Minibinder mutations against the PrcB C-terminal protein of Mesonia

The starting design is a helical minibinder of 94 residues with no reliably predicted position on its target, PrcB C-terminal from Mesonia (the sequence may be a single domain). Nothing here is measured: all structures and outcomes are computed.

Target sequence: MKNLVYICLAIVMFSCNSAKNNENITINLISKGDLYGDGAEGIEEQQTVIDNQQDWNALFEKININEKSAATSFISIDFNKQMLLAIFDKQRTTGGHAISIVESVEAKNKVTFKYKITHPDGLATMVMTQPFYLATIAKTEKEIVFEEVK

Starting design: SEEELRKKLEEIGKEVLKKAPDNFKETYKIVYKKYKDDPERINALVLRGAMQHMSQENKEALEKGLKKYGVTLEEVQQMDHKEFMDFMKKVVSQ

This is the structural model for those sequences.
């Protein structure tokens, strides 16, 4: 019975809502990991914003081809309230690469998300990977710009 | 037990889908088409998807509870299916 409490927390989650007057950009990590390193998902290196259900369905179907990915296979987004930031690296010949958003800089008409790709220290395993990072933010009318740092 | 976990996941999945908004149901259609012969996986995926919709307060509460199992919420979200089911068996048995 006590263990049921943790499972039951999941049931109430659709009720929620939001903090009022939150003008700071909160980045909600959805999934990060690696796609197939041979490019089977057919996703090129890119940084993009997805703000509608149709474009998300198309991207999710590509990502969902990979059953071994660390990414969850069930990602849904309420595009009336949120939009998706999607960062895909190029194909890599080693493991150990990872993407993170390290800073957001908000201006009047623009938000810049600074992201970093960390790389393995010199003794990396020889495995083909393609890193990715998916996160949501509250819907905004501002222009979204991505900037790689370092 | 494993059978008890599977029955609970089925019950939770049914309730989640009954209450789910349209965007969640769109993702469910894609997942169902891929995994229609694997209901355990579908129900686990539905639960994991529902966890993403939790309020920040509920995510923080879940994170606090997860500490006793040595994992963060981010680590749970990054598990593959086998890892997640093994973890849930541990949670249910305790």
């Amino acid at each position: 019975m006590k263990n049921l409490v943790y499972i039951c927390l999941a049931i109430v989650m659709f009720s929620c809502n939001s903090a009022k007057n939150n003008e700071n950009i909160t980045i909600n990590l959805i999934s990060k990991g690696d796609l197939y390193g041979d490019g089977a998902e057919g996703i090129e290196e890119q940084q993009t914003v997805i703000d509608n259900q149709q474009d998300w369905n198309a991207l999710f179907e590509k990502i969902n081809i990979n059953e071994k990915s660390a990414a969850t296979s069930f990602i849904s987004i309420d595009f009336n309230k949120q939009m998706l930031l999607a960062i895909f690296d190029k194909q890599r010949t080693t493991g150990g690469h990872a993407i993170s958003i390290v800073e957001s800089v908000e201006a009047k008409n623009k938000v810049t998300f600074k992201y970093k790709i960390t790389h393995p220290d010199g003794l990396a395993t020889m495995v083909m990977t393609q890193p990715f990072y998916l996160a949501t933010i509250a819907k905004t009318e501002k222009e979204i710009v991505f900037e790689e740092v370092k | 037990s494993e059978e008890e976990l599977r029955k609970k996941l089925e019950e939770i999945g049914k309730e989640v889908l009954k209450k789910a908004p349209d965007n969640f149901k769109e993702t469910y259609k894609i997942v169902y088409k891929k995994y229609k012969d694997d209901p355990e996986r579908i129900n686990a995926l539905v639960l994991r998807g529902a966890m993403q919709h939790m309020s920040q307060e509920n995510k923080e509460a879940l994170e606090k509870g997860l500490k006793k199992y040595g994992v963060t919420l981010e680590e749970v979200q990054q598990m593959d299916h086998k890892e997640f089911m093994d973890f849930m068996k541990k949670v249910v048995s305790q």

The first mutant combines p.Phe24Leu in binder helix 2 with p.Arg48Thr in helix 3. Neither original residue has a dependable contact. The pair reads as a loss for predicted binding, and the starting design stays. The smaller side chains still leave the binder unplaced, so no contacts explain the decline.

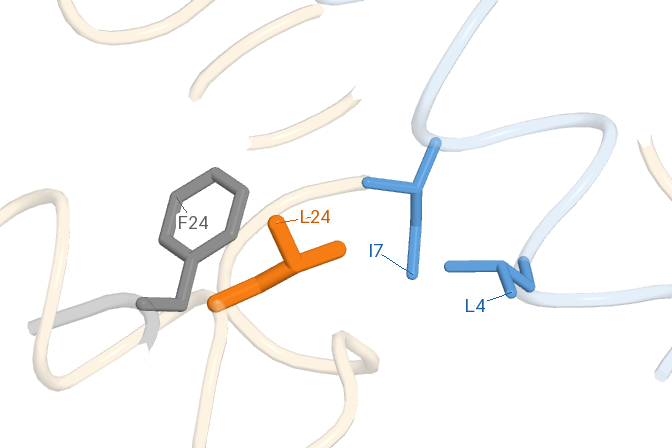
p.Phe24Leu near target Leu4 and Ile7, with the old binder overlaid on the new pose, the old side chain gray, the new one orange and target residues blue. These views use one predicted model apiece and draw its polar contacts as dashes; the text goes by what most predictions agree on, which may be fewer bonds.

Next come p.Ala20Pro in a binder loop and p.Gly49Tyr in helix 3, again without known contacts. With these in place, the binder is predicted to underperform the starting design, which is kept. Its position remains uncertain. Proline restricts a backbone and tyrosine needs much more room than glycine, so either may strain the fold.

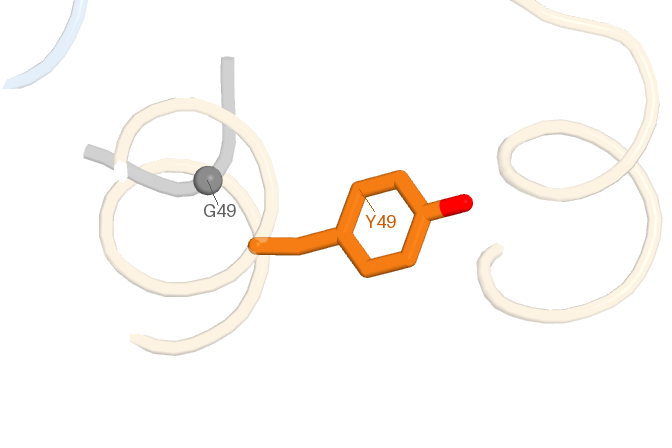
p.Gly49Tyr, with the old binder overlaid on the new pose and no target residue near enough to draw.

The mutations p.Asn23His in helix 2 and p.Asp80Ser in a loop also replace residues with no established partners. The modelled interface is far better, and this becomes the best design so far. The binder now has a defined position, with His23 against target Ser76, Ile77 and Asp78, and Ser80 grazing target Lys68 and Ala70. Histidine's flat, polar ring plausibly suits that mixed loop surface, although removing the charge at position 80 may also contribute.

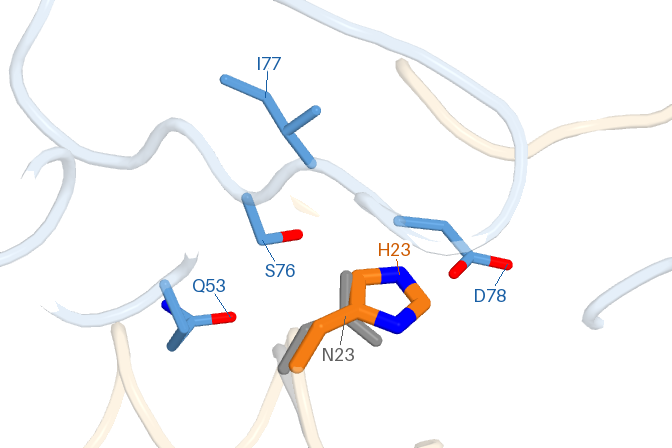
p.Asn23His with target Gln53, Ser76, Ile77 and Asp78.

In helix 3, p.Leu45His replaces a residue resting on target Ser73 and Phe74, while p.Leu66Trp in helix 4 replaces one with no lasting target contact. Here predicted binding drops sharply, and both are discarded. The binder can no longer be placed reliably. A polar ring may be a poor neighbor for target Phe74, or tryptophan may crowd the binder's own helices.

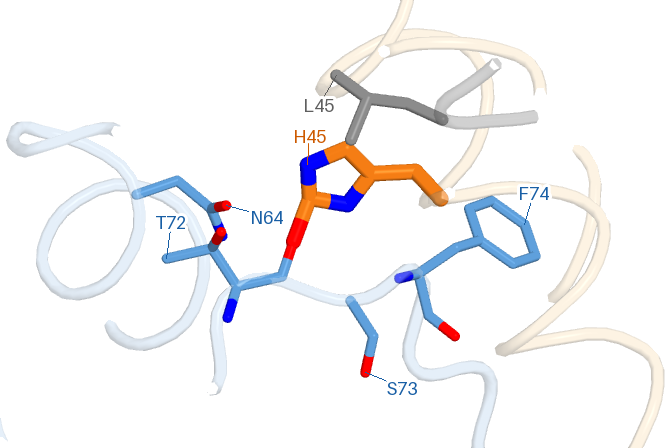
p.Leu45His with target Asn64, Thr72, Ser73 and Phe74.

The next mutant carries p.Val16Ile in helix 1, where valine lies against target Val12 and Phe14, and p.Ser55Leu in helix 3, where serine has no regular partner. Computed affinity improves, making this the best design so far. Ile16 only brushes target Phe14, and Leu55 target Leu29, but the binder shifts. Its Gln52 and Gln56 now hydrogen-bond to the backbone of target Ser76, replacing bonds from binder His53 to that residue. Gln56 also meets target Ile30, while Leu45 leaves target Phe74. The gain probably comes from this reseating more than from direct contacts.

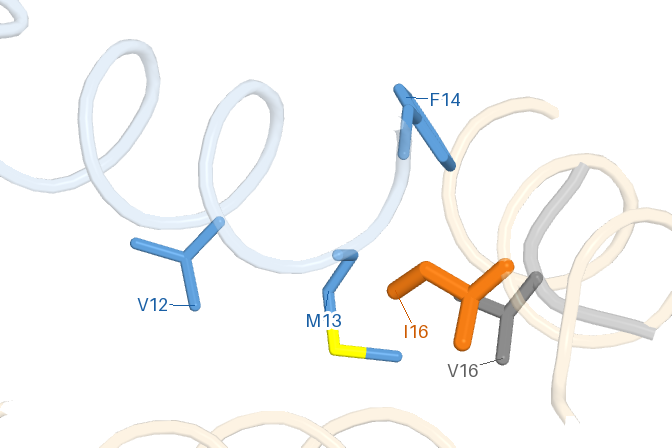
p.Val16Ile with target Val12, Met13 and Phe14.

With p.Phe24Met and p.Leu55Phe, the binder exchanges a ring lying on target Phe74 and Ser76 and a leucine skimming target Leu29. This is a large predicted loss, and neither is kept. Met24 holds only target Ser76, and Phe55 just reaches target Asn28. As the binder moves, Thr27 loses its hydrogen bond to the backbone of target Ile75, Gln56 leaves target Ile30, and Lys34 switches from the backbone of target Asn64 to that of Ile63. Losing the aromatic pairing with target Phe74 is one plausible cause.

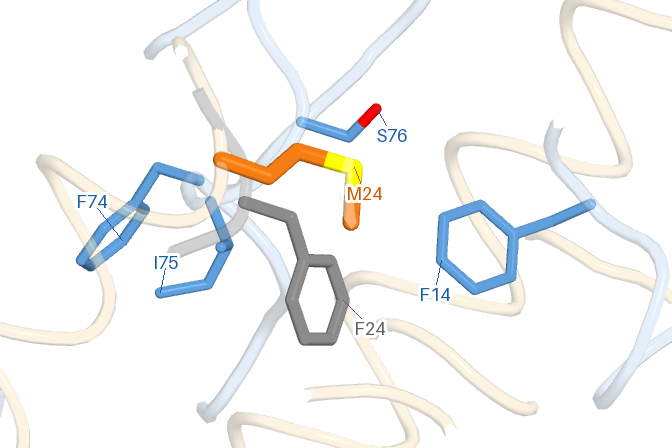
p.Phe24Met with target Phe14, Phe74, Ile75 and Ser76.

The pair p.Lys19Ser in helix 1 and p.Gly49Phe alters residues that lightly touch target Phe14 and Phe74, respectively. The mutant is expected to fall far short of the best design so far and is dropped. No dependable arrangement emerges. Both aromatic replacements of Gly49 accompany declines, suggesting little room there, though neither is tested alone.

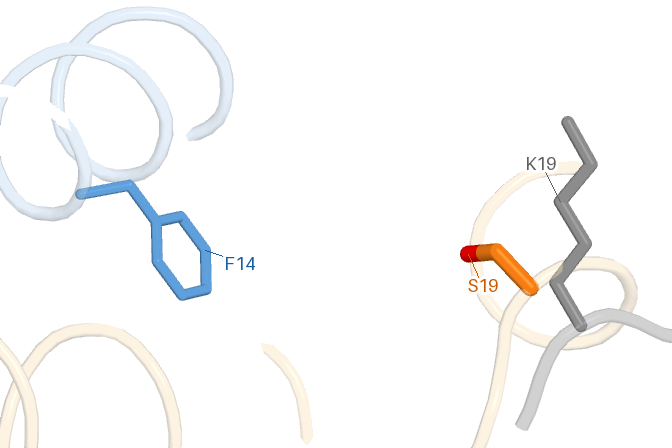
p.Lys19Ser with target Phe14.

Another mutant joins p.Arg48Ala to p.His81Leu in helix 6. The arginine grazes target Ala70 and Ser73, and the histidine target Glu67. The predicted interface is better, and this becomes the best design so far. Ala48 lightly touches the same residues plus target Phe74, while Leu81 settles against target Glu67. Binder Gln77 gains a hydrogen bond to the backbone of target Ile30 and contact with target Ala71, and Met79 pairs backbone to backbone with target Ala70. Phe24 and Gln52 both lose their hold on target Ser76. Trimming the arginine may allow a closer approach, or leucine may fit better along the glutamate's carbon chain.

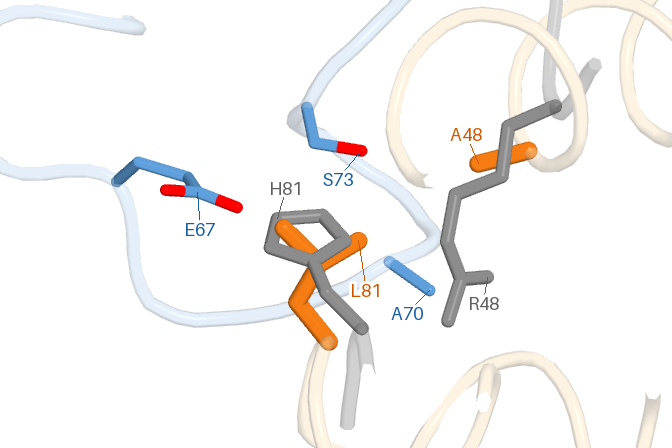
p.His81Leu and p.Arg48Ala with target Glu67, Ala70 and Ser73.

Next, p.Glu57Lys reverses a helix 3 charge at the edge of target Met13, Phe14 and Ser15, and p.Val91Phe enlarges a helix 6 residue skimming target Leu4 and Ile7. Together they greatly lower predicted binding and are set aside. Lys57 brushes target Phe14 and Cys16, Phe91 rests on target Leu4, Phe24 regains target Ser76, and Lys33 forms a salt bridge with target Glu61. These gains apparently cannot offset the hydrogen bonds lost from Lys34 to the backbone of target Asn64 and Ile65, and from Gln56 to target Gln82.

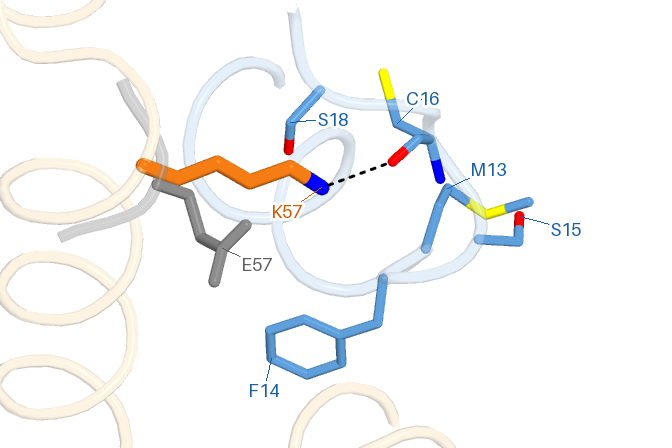
p.Glu57Lys with target Met13, Phe14, Ser15, Cys16 and Ser18.

The reversion p.His23Asn removes the ring from target Ser76, Ile77 and Asp78, and comes with p.Glu57Leu beside target Met13 to Ser15. Computed affinity declines steeply, so the best design so far stands. The binder is unplaced again, as in every design with Asn23. This supports a role for histidine, though Leu57 may share responsibility.

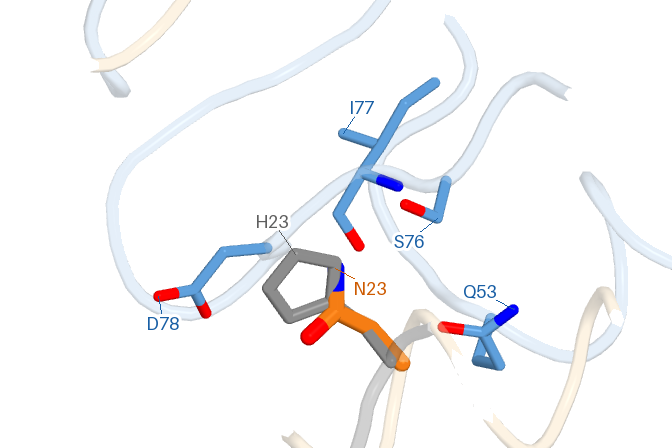
p.His23Asn with target Gln53, Ser76, Ile77 and Asp78.

In helix 3, p.His53Gly removes a side chain now lacking a stable partner, while p.Leu81Ser shortens the one on target Glu67. The result is a heavy loss for predicted binding, and is not carried forward. Gly53 grazes target Ile11, and Ser81 holds nothing. The binder shifts, bringing Phe24, Lys34 and Leu45 onto target Ser76, Asn64 and Phe74, but Gln52 leaves target Ile75, Gln77 leaves target Ala71, and Met79 loses its backbone bond. Serine may be too short to brace this region, and glycine may loosen the helix.

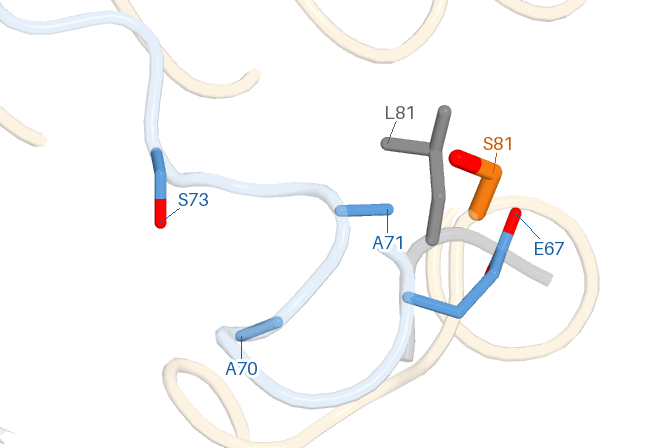
p.Leu81Ser with target Glu67, Ala70, Ala71 and Ser73.

The mutation p.Lys34Gly removes the helix 2 side chain bonded to the backbone of target Asn64 and Ile65, and p.Leu81Phe again changes the partner of target Glu67. This binder is predicted to trail the best design so far by a wide margin and is discarded. Neither new residue keeps a contact. In the shifted complex, Phe24 meets target Ser76 and Tyr35 meets target Glu67, but Gln56 releases target Gln82. Glycine cannot replace lysine's bonds, and position 81 may need leucine's shape as well as its hydrophobicity.

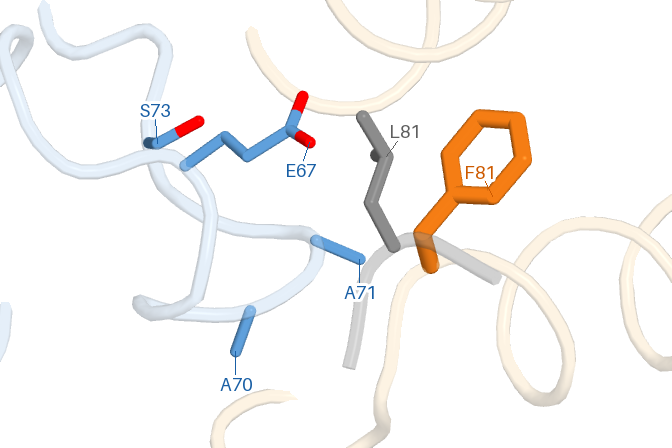
p.Leu81Phe with target Glu67, Ala70, Ala71 and Ser73.

Both p.His23Asp and p.Val31Leu lie in helix 2, where histidine covers target Ser76 to Asp78 and valine sits against target Phe60 and Phe74. The modelled interface is much worse, and neither stays. The binder loses its defined position. Like asparagine, aspartate lacks the ring, and it may also repel target Asp78. Leucine could separately overfill the space by the two phenylalanines.

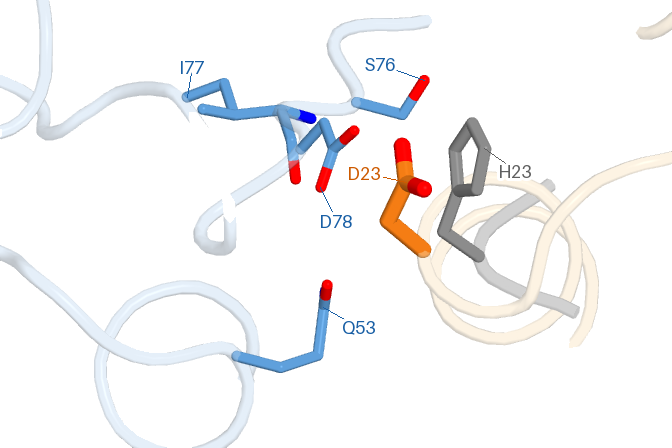
p.His23Asp with target Gln53, Ser76, Ile77 and Asp78.

Then p.Ile12Val shortens a helix 1 residue lying on target Leu4, and p.Ala50Ile enlarges a helix 3 residue with no consistent contact. Predicted binding falls greatly, and the mutant is dropped. Neither new side chain holds the target. Tyr35 gains target Glu67, but Gln56 loses target Gln82 and Gln77 loses target Ala71. These distant effects hint at altered packing within the binder.

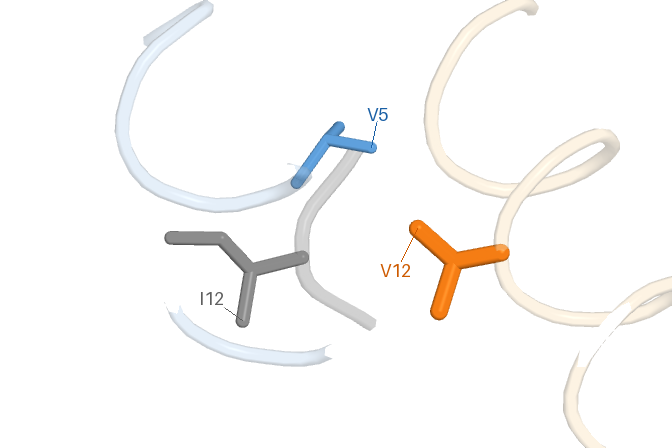
p.Ile12Val near target Val5, with the old binder overlaid on the new pose.

With p.Ile30Ser and p.Lys34Glu, helix 2 exchanges an isoleucine resting on target Asn57, Phe60 and Glu61, and the lysine bonded to target Asn64 and Ile65. Computed affinity is far lower, so both are rejected. No reliable placement survives. Serine offers little nonpolar surface, and glutamate, like glycine, has no side-chain donor for backbone carbonyls, so the helix probably loses two supports.

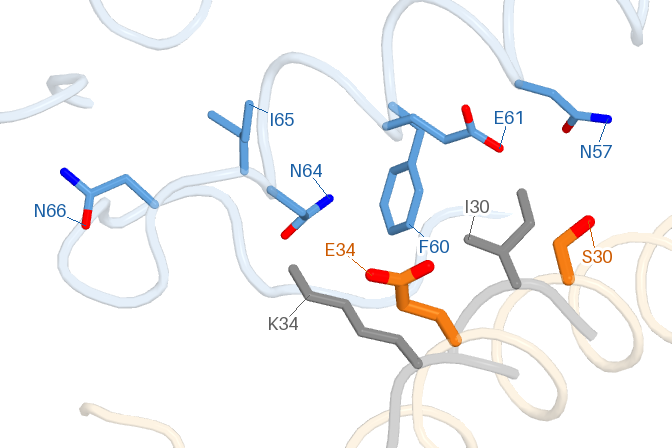
p.Ile30Ser and p.Lys34Glu with target Asn57, Phe60, Glu61, Asn64, Ile65 and Asn66.

The pair p.Glu26His and p.Ala50Phe changes a helix 2 residue lying on target Gln53 and an alanine with no steady partner. It amounts to a predicted loss and is not kept. His26 retains target Gln53 and Phe50 reaches target Ala10 and Phe14, but Gln56 loses its bond to target Gln82. That bond also disappears with Ile50, suggesting that bulk here disturbs helix 3.

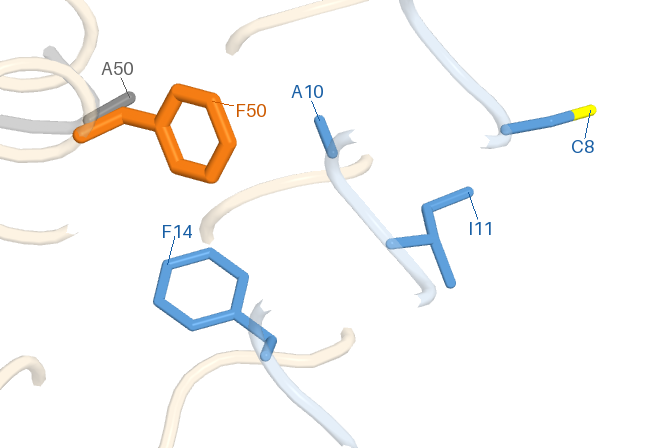
p.Ala50Phe with target Cys8, Ala10, Ile11 and Phe14.

The best design overall carries p.Val16Ile, p.Asn23His, p.Arg48Ala, p.Ser55Leu, p.Asp80Ser and p.His81Leu. It is predicted to bind far better than the starting design, with a confidently modelled interface.

Final design: SEEELRKKLEEIGKEILKKAPDHFKETYKIVYKKYKDDPERINALVLAGAMQHMLQENKEALEKGLKKYGVTLEEVQQMSLKEFMDFMKKVVSQ

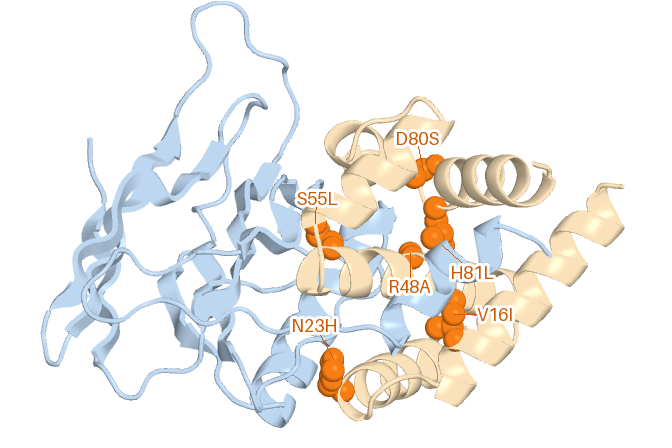
The whole final complex, with the target pale blue, the binder pale orange and side chains that differ from the start as orange spheres.

The predictions favor a binder whose helix 2 covers target Phe60 and Phe74 with nonpolar surface from Phe24, Thr27, Tyr28, Ile30 and Val31. At one end, they favor histidine at 23 against target Ser76 to Asp78, and at the other, lysine at 34 reaching the backbone of target Asn64 and Ile65. Binder Thr27, Gln52, Gln56 and Gln77 supply further hydrogen bonds to the target's backbone, as does the main chain of Met79. Around target Glu67 to Ser73, the favored design has Arg41 for a salt bridge, leucine at 45 and 81, and alanine at 48, while Ile12 covers target Leu4.

The predictions disfavor bulk at binder positions 49 and 50, acidic residues at 23 and 34, and loss of the ring at 24 or the nonpolar side chains at 30 and 45. Because every mutant changes two residues, each of these preferences remains an inference.